The target was thioredoxin from an Omnitrophica bacterium: MEKKLTGENFETEVIDSQTPVLVDFWAPWCGPCKMISPYIEELAKEYEGRLKVCKLSVDDAPEIATKYTIMSIPALMIFKEGKVMEKRAGAIGKSELEKFIRPYVA

The starting binder was a nanobody, numbered sequentially along its chain: QVQLVESGGGLVQPGGSLRLSCAASGSTSRIDTMGWYRQAPGEQRESVASMSSGGITKYADSVKGRFTISRDNAKNTVALQMNSLKPEDTAVYYCHARIYSLVEVYAYWGQGTQVTVSS

Predicted structure:
Amino acid sequence: MEKKLTGENFETEVIDSQTPVLVDFWAPWCGPCKMISPYIEELAKEYEGRLKVCKLSVDDAPEIATKYTIMSIPALMIFKEGKVMEKRAGAIGKSELEKFIRPYVA
Amino acid sequence: QVQLVESGGGLVQPGGSLRLSCAASGSTSRIDTMGWYRQAPGEQRESVASMSSGGITKYADSVKGRFTISRDNAKNTVALQMNSLKPEDTAVYYCHARIYSLVEVYAYWGQGTQVTVSS
């Protein structure tokens, strides 16, 4: 459901995407990241075909986290047509997560 | 904000030893975890060792028994004693620190120090 990102596939999966992309910046050691993971999975199913949901571990691709100034995790970013549309840090509830996503999805 | 500065890298023969050190400055009283990552050319960055403020340690399987992490909470330093070094330990080693809050975790990285194990 969620696409795993690396430094090698980020451009193809995110920048070149034909659909809006939600990127979840996370790490295995991040408790708050695990709190929102079920909500992201639920919304990935709900928006299948209209939103590409990806995740990127800051352990695996720290250069991308640095490029986008990710200071804390979880962090969520929405890309549309290769551009950053929105960015948010910190764990949030499912209702707030849907409000974050909805403006950018057809 | 937390700044991390590594030292102690260098060139060593296989079987040799090095000791890395990292000093934290800034808002250091809130640091929960300090540790070390490494990245070899063409590879992803990997966790090597970490220690919580309470002394709980974790090590990568590849370094267990050879590397020892230690931490001085009063000086806000973390060190990595690396023994029995192998060519595959060659990498840039990065100091890492984490501050946990209820809804997010802040992560800080040093600039890295090169360790080269070569005959």
């Amino acid at each position: 459901m969620e696409k795993k990102l690396t430094g090698e596939n980020f451009e193809t999966e995110v920048i070149d995407s034909q659909t809006p992309v939600l990127v979840d910046f996370w790490a295995p050691w991040c408790g708050p990241c695990k709190m929102i993971s079920p909500y992201i999975e639920e919304l990935a199913k709900e928006y299948e075909g209209r939103l590409k949901v990806c995740k990127l571990s800051v352990d695996d691709a720290p250069e991308i986290a640095t490029k986008y100034t990710i200071m804390s995790i979880p962090a969520l970013m929405i890309f549309k047509e290769g551009k950053v549309m929105e960015k948010r840090a910190g764990a949030i509830g499912k209702s707030e997560l849907e409000k974050f996503i909805r403006p950018y999805v057809a | 904000q937390v700044q991390l500065v590594e030292s102690g890298g260098g060139l060593v023969q296989p079987g040799g030893s090095l000791r890395l050190s990292c000093a934290a400055s800034g808002s250091t009283s809130r640091i929960d975890t300090m540790g070390w990552y490494r990245q070899a050319p063409g590879e992803q960055r990997e966790s090597v060792a970490s220690m919580s403020s309470g002394g709980i340690t974790k090590y990568a399987d590849s370094v267990k028994g050879r590397f020892t992490i230690s931490r001085d909470n009063a000086k806000n330093t973390v060190a990595l004693q690396m023994n029995s070094l192998k060519p595959e330990d060659t990498a840039v080693y990065y100091c890492h620190a984490r501050i946990y809050s209820l809804v997010e975790v802040y992560a800080y990285w040093g600039q890295g120090t090169q360790v080269t194990v070569s005959s």

Every structure and outcome here was predicted by computer, and nothing was measured in a laboratory.

The first variant carried two swaps in the binder's CDR3 loop, L to Y at position 102 and Y to K at position 106. L102 had only grazed target P32, while Y106 had rested against target S72. The variant underperformed the starting design in silico and could not be placed reliably on the target. Losing the ring at 106 or adding bulk at 102 may have been responsible. The starting design remained the parent sequence, the best so far and the basis for further swaps.

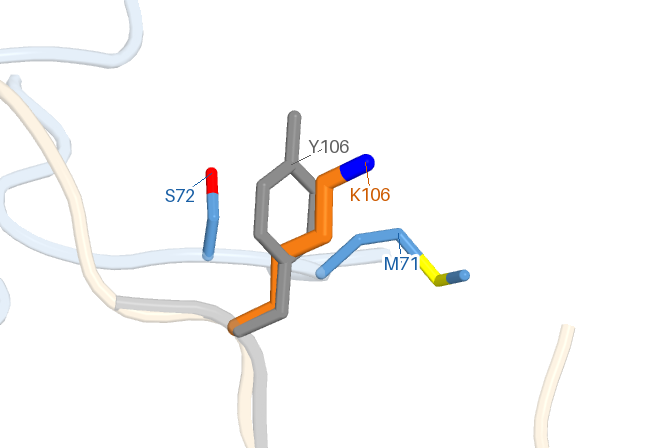
Y to K at binder position 106 is shown near target M71 and S72, with the old side chain gray, the new one orange and target residues blue. Only one of the repeated predictions is pictured each time, with dashes for its possible hydrogen bonds; some don't hold up in repeat predictions, and the text doesn't count them.

The next swap was E to G at position 104, also in CDR3, where the glutamate had hydrogen-bonded to target S72 and lain against S72 and G90. In silico, this variant underperformed the parent sequence by a wide margin, and its pose was uncertain. Glycine removes the side chain and loosens the backbone, so both lost contacts and a more mobile loop could have contributed.

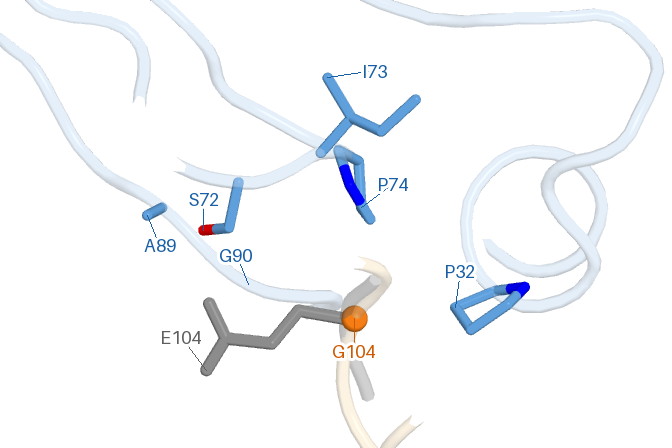
E to G at binder position 104 is shown with target P32, S72, I73, P74, A89 and G90.

One residue along, V was swapped to A at position 105. The valine had nestled against target W29, C30 and P32, while its backbone hydrogen-bonded to that of target I73. The alanine variant greatly underperformed in silico and gave no dependable complex. Alanine can form the same backbone bond, which suggested that the valine's two methyl groups were needed to cover this nonpolar patch.

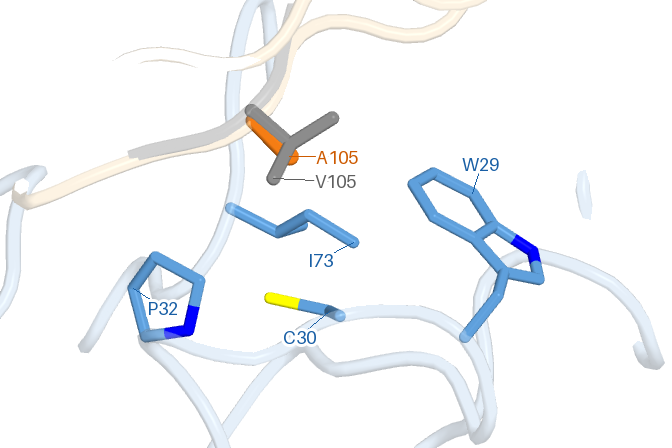
V to A at binder position 105 is shown with target W29, C30, P32 and I73.

Another variant changed V to G at position 105, replacing the same side chain that had met target W29, C30 and P32. It too underperformed the parent sequence heavily in silico. No reliable pose emerged, but the result was consistent with a need for hydrophobic bulk here, perhaps compounded by the flexibility of glycine.

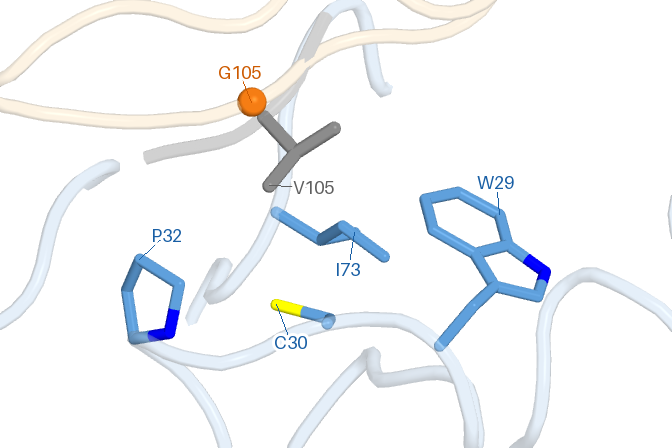
V to G at binder position 105 is overlaid on the parent's pose, beside target W29, C30, P32 and I73.

E to S at position 104 was then combined with V to L at position 105. The glutamate had engaged target S72 and G90, and the valine had covered the patch around target W29. The pair underperformed substantially in silico, leaving the binding mode unresolved. Serine may have been too short to replace glutamate, and leucine, although hydrophobic, is longer than valine and branches farther from the backbone. The two effects could not be separated.

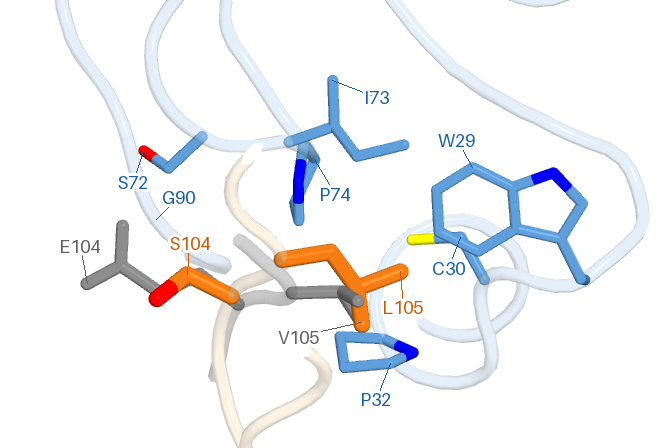
E to S at binder position 104 and V to L at 105 are shown with target residues including W29, P32, S72 and G90.

The following variant paired R to T at position 98 with L to Y at position 102. R98, in CDR3, had lain against target W29, and L102 had made marginal contact with target P32. The variant underperformed the parent sequence markedly in silico and had no trustworthy pose. A long arginine can stretch across a tryptophan ring, which threonine probably could not reach, although the tyrosine may have shared the blame.

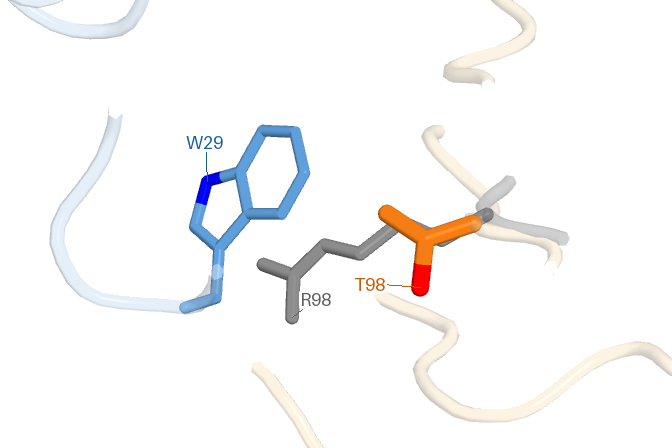
R to T at binder position 98 is shown beside target W29.

T to I at position 28, in CDR1, was tested together with E to L at position 104. T28 had made no consistent contact with the target, whereas E104 had supplied a hydrogen bond to target S72. This combination also underperformed strongly in silico, and its placement was uncertain. The swap at 104 seemed the likelier cause, because it lay at the interface and a leucine side chain cannot hydrogen-bond, but it was not tested alone.

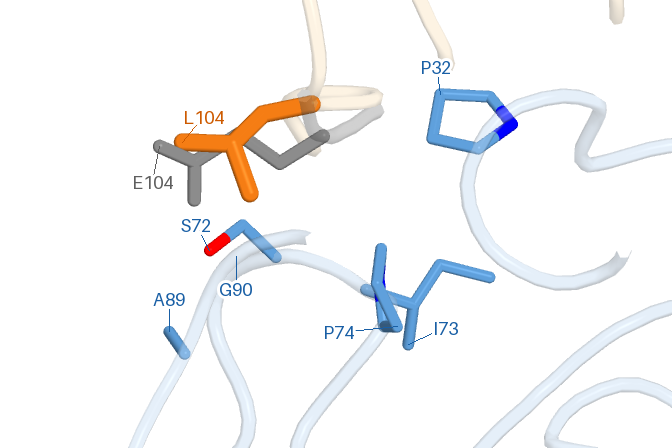
E to L at binder position 104 is shown with target P32, S72, I73, P74, A89 and G90.

Next came L to P at position 102 and Y to F at position 106. The leucine had brushed target P32, and the tyrosine had leaned on target S72. This variant outperformed the parent sequence in silico and replaced it, so both swaps were carried forward. P102 lightly touched target P32 and M35, and F106 kept the contact with target S72. Such similar contacts did not explain the gain. Proline may have stiffened the loop in a useful shape, or the ring may have fitted better without its hydroxyl, but neither swap could be credited individually.

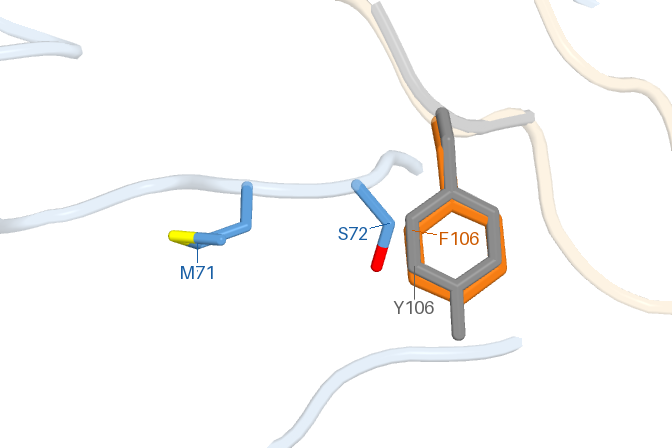
Y to F at binder position 106 is shown with target M71 and S72.

In the new parent sequence, P was swapped to T at position 102 and F to K at position 106. The proline had skimmed target P32 and M35, and the phenylalanine had sat against target S72. The variant underperformed by a large margin in silico. T102 and K106 nevertheless touched the same target residues as their predecessors, so the contacts did not account for the drop. Lost loop rigidity and the replacement of a flat ring by a flexible, charged chain were both plausible causes.

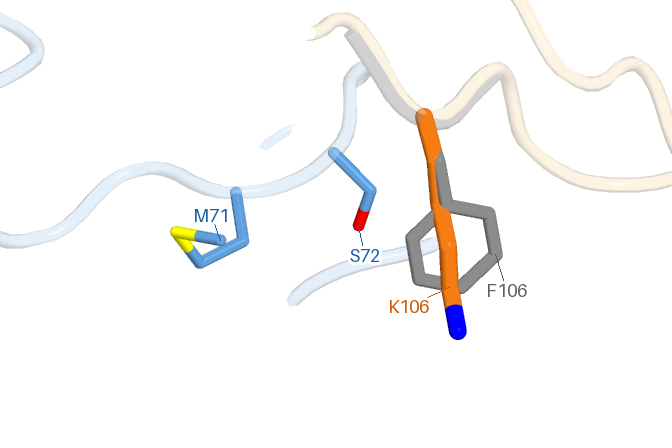
F to K at binder position 106 is shown with target M71 and S72.

A single swap followed, R to V at position 98, where the arginine had rested on target W29. In silico the variant underperformed the parent sequence severely, and no convincing complex was obtained. This isolated position 98 as important. Valine, like the threonine tried earlier, is short and branched near the backbone, so hydrophobic character apparently could not make up for arginine's reach or charge.

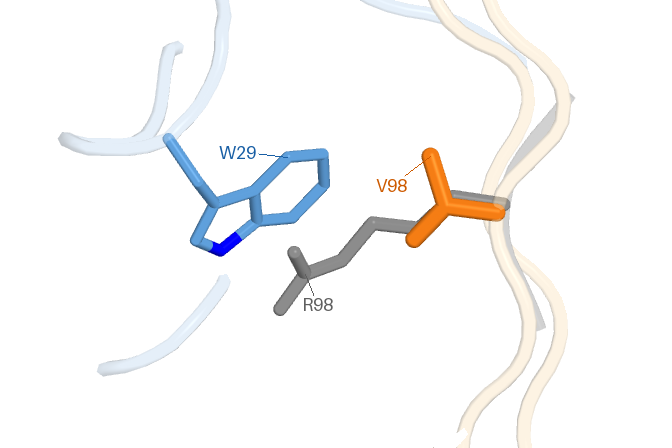
R to V at binder position 98 is shown beside target W29.

Another pair comprised E to D at position 104 and V to N at position 105. In the parent sequence, E104 had hydrogen-bonded to target S72, and V105 had contacted target W29, C30 and P32 while bonding to the backbone of I73. The variant greatly underperformed in silico, without a reliable pose. Aspartate keeps the charge but is one carbon shorter, and asparagine would bring a polar amide to a nonpolar surface. Either could have disrupted the fit.

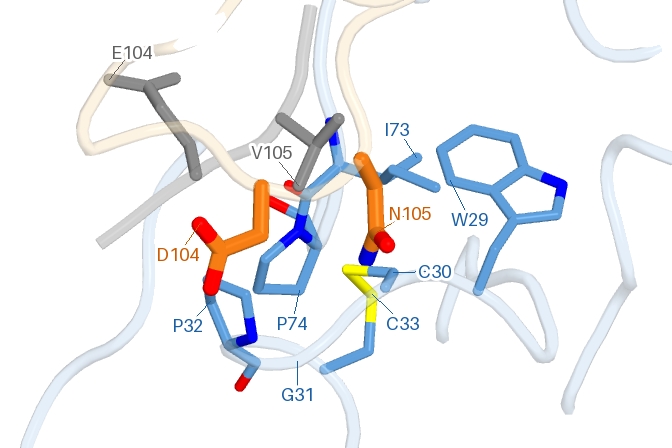
E to D at binder position 104 and V to N at 105 are overlaid on the parent's pose, with target residues including W29, C30, P32 and I73.

F to I at position 106 was then tested alone, replacing the ring that had lain against target S72. The isoleucine variant underperformed the parent sequence in silico. I106 still touched target S72, so no lost partner explained the result. Together with the two lysine variants, it suggested that this position preferred a flat aromatic ring, and that being hydrophobic was not sufficient.

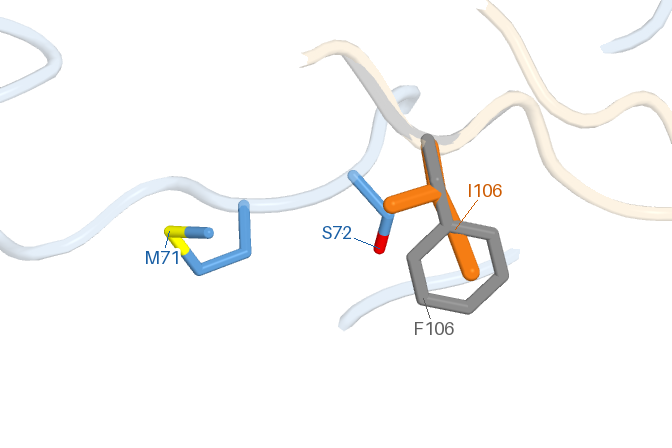
F to I at binder position 106 is shown with target M71 and S72.

The next variant introduced Y to V at position 100 and E to V at position 104, both in CDR3. Y100 had made only glancing contact with target W29, while E104 had bonded to target S72. Relative to the parent sequence, the variant underperformed sharply in silico. V100 had no persistent target contact, and V104 lay against target S72, I73 and G90 but lacked the hydrogen bond. The added nonpolar contact probably did not replace that polar interaction, though removing the tyrosine may also have been costly.

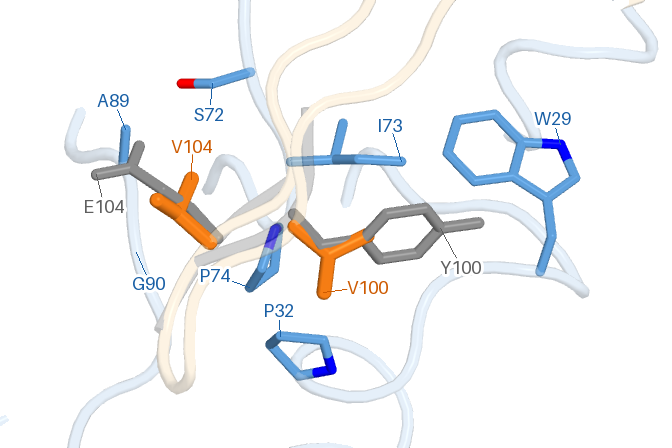
Y to V at binder position 100 and E to V at 104 are shown with target residues including W29, S72, I73 and G90.

R to Y at position 98 was combined with V to W at position 105. Both original residues had touched target W29, and the valine had also met target C30 and P32. This variant underperformed by a wide margin in silico, and its position on the target was undetermined. Tryptophan was probably too large for the space that valine filled, and tyrosine may have been a poor substitute for the flexible, charged arginine.

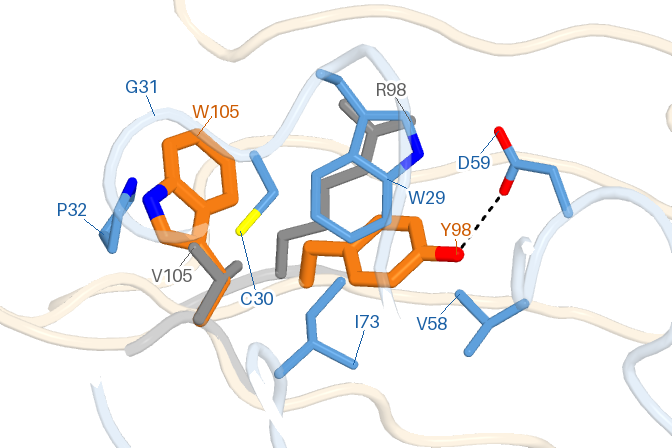
R to Y at binder position 98 and V to W at 105 are shown with target residues including W29, C30, P32, D59 and I73.

Farther along CDR3, A was swapped to F at position 107. The alanine's one contact had been a hydrogen bond between its backbone and that of target M71. The variant outperformed the parent sequence by a large margin in silico and became the new parent. F107 retained the backbone bond and also pressed against target W29, V58, I70, M71, S72 and I73. Its ring appeared to fill a largely hydrophobic pocket that alanine's methyl group had left open, adding buried surface at a position already held by its backbone.

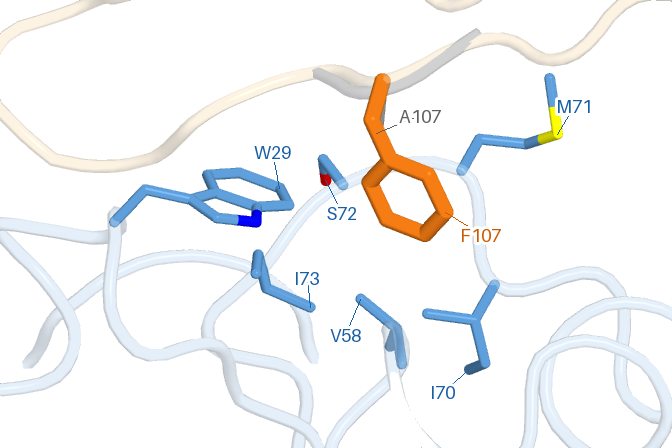
A to F at binder position 107 is shown with target W29, V58, I70, M71, S72 and I73.

The same site was then changed again, F to D at position 107. The phenylalanine had been seated among target W29, V58 and the loop from I70 to I73. In silico, the aspartate variant underperformed the new parent sequence heavily and yielded no credible pose. A small, charged side chain would give up the ring's contacts and be costly to bury, which supported the view that this pocket favored nonpolar bulk.

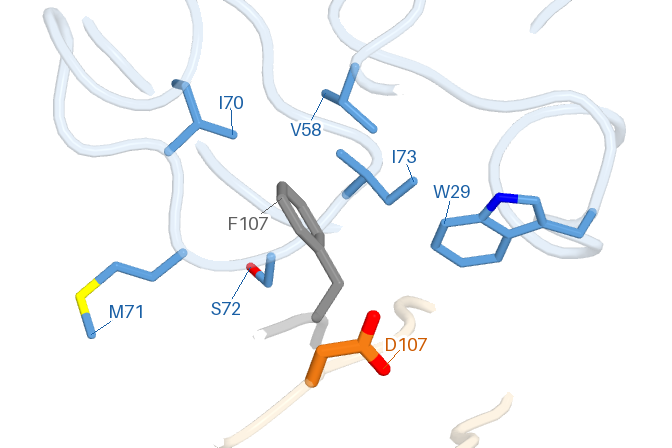
F to D at binder position 107 is shown with target W29, V58, I70, M71, S72 and I73.

K to E at position 58, in CDR2, was paired with E to G at position 104. Binder K58 had no regular contact with the target, while E104 had hydrogen-bonded to target S72 and touched G90. The variant underperformed the parent sequence in silico. G104 lost those contacts and only grazed target P32, I73 and P74, and the neighboring binder V105 lost its contact with target P32. The glutamate may therefore have helped to position its neighbor, although an effect of the swap at 58 could not be excluded. The penalty was milder than for the same glycine in the starting design, possibly because the swaps gained since then helped hold the loop in place.

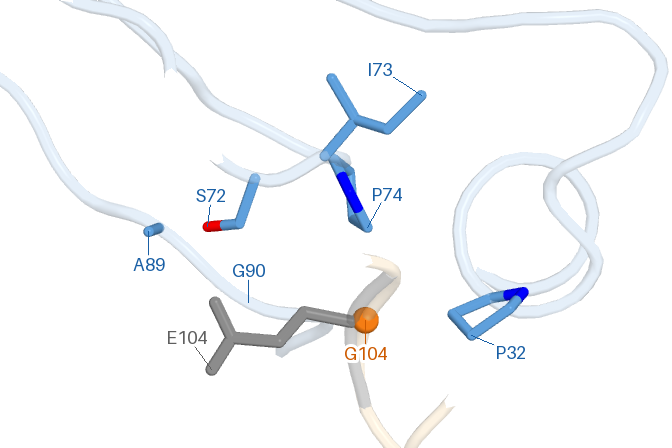
E to G at binder position 104 is shown with target P32, S72, I73, P74, A89 and G90.

The best design overall carried L to P at position 102, Y to F at position 106 and A to F at position 107. It far outperformed the starting design in silico, and its interface was predicted with confidence.

Its sequence was: QVQLVESGGGLVQPGGSLRLSCAASGSTSRIDTMGWYRQAPGEQRESVASMSSGGITKYADSVKGRFTISRDNAKNTVALQMNSLKPEDTAVYYCHARIYSPVEVFFYWGQGTQVTVSS

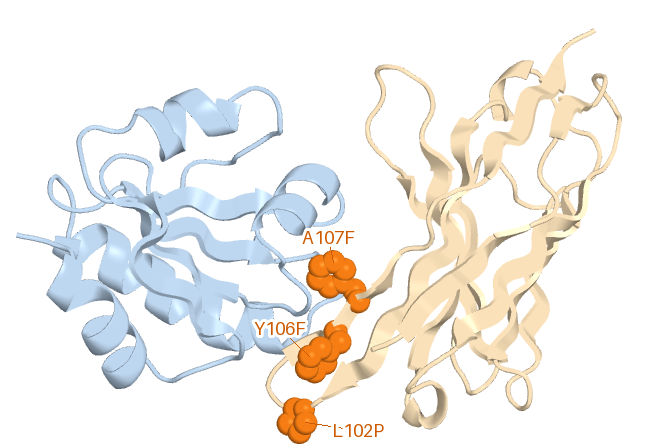
The final complex is shown with the target pale blue, the binder pale orange and the side chains that differ from the start as orange spheres.

Taken together, the predictions favored a binder whose CDR3 lay along the target's loops, with backbone hydrogen bonds from binder V103, V105 and F107 to target A91, I73 and M71, respectively. The binder's framework added contacts that were never varied: Y37 hydrogen-bonded to target D59, Q44 met target D60, and R45 rested on target P62.

The preferred binder side chains were a large hydrophobic ring at 107 for the pocket lined by target W29, V58 and I70 to I73, and a compact valine at 105 against target W29, C30 and P32. The predictions also favored glutamate at 104 to hydrogen-bond with target S72, a long arginine at 98 against target W29, and an aromatic ring at 106, with phenylalanine there doing best alongside proline at 102. They argued against shrinking 98 or 105, placing glycine at 104, exchanging the ring at 106 for an aliphatic chain, or putting an acidic residue at 107. Larger or polar residues at 105 and other replacements at 104 also looked unfavorable, although that evidence came only from paired swaps.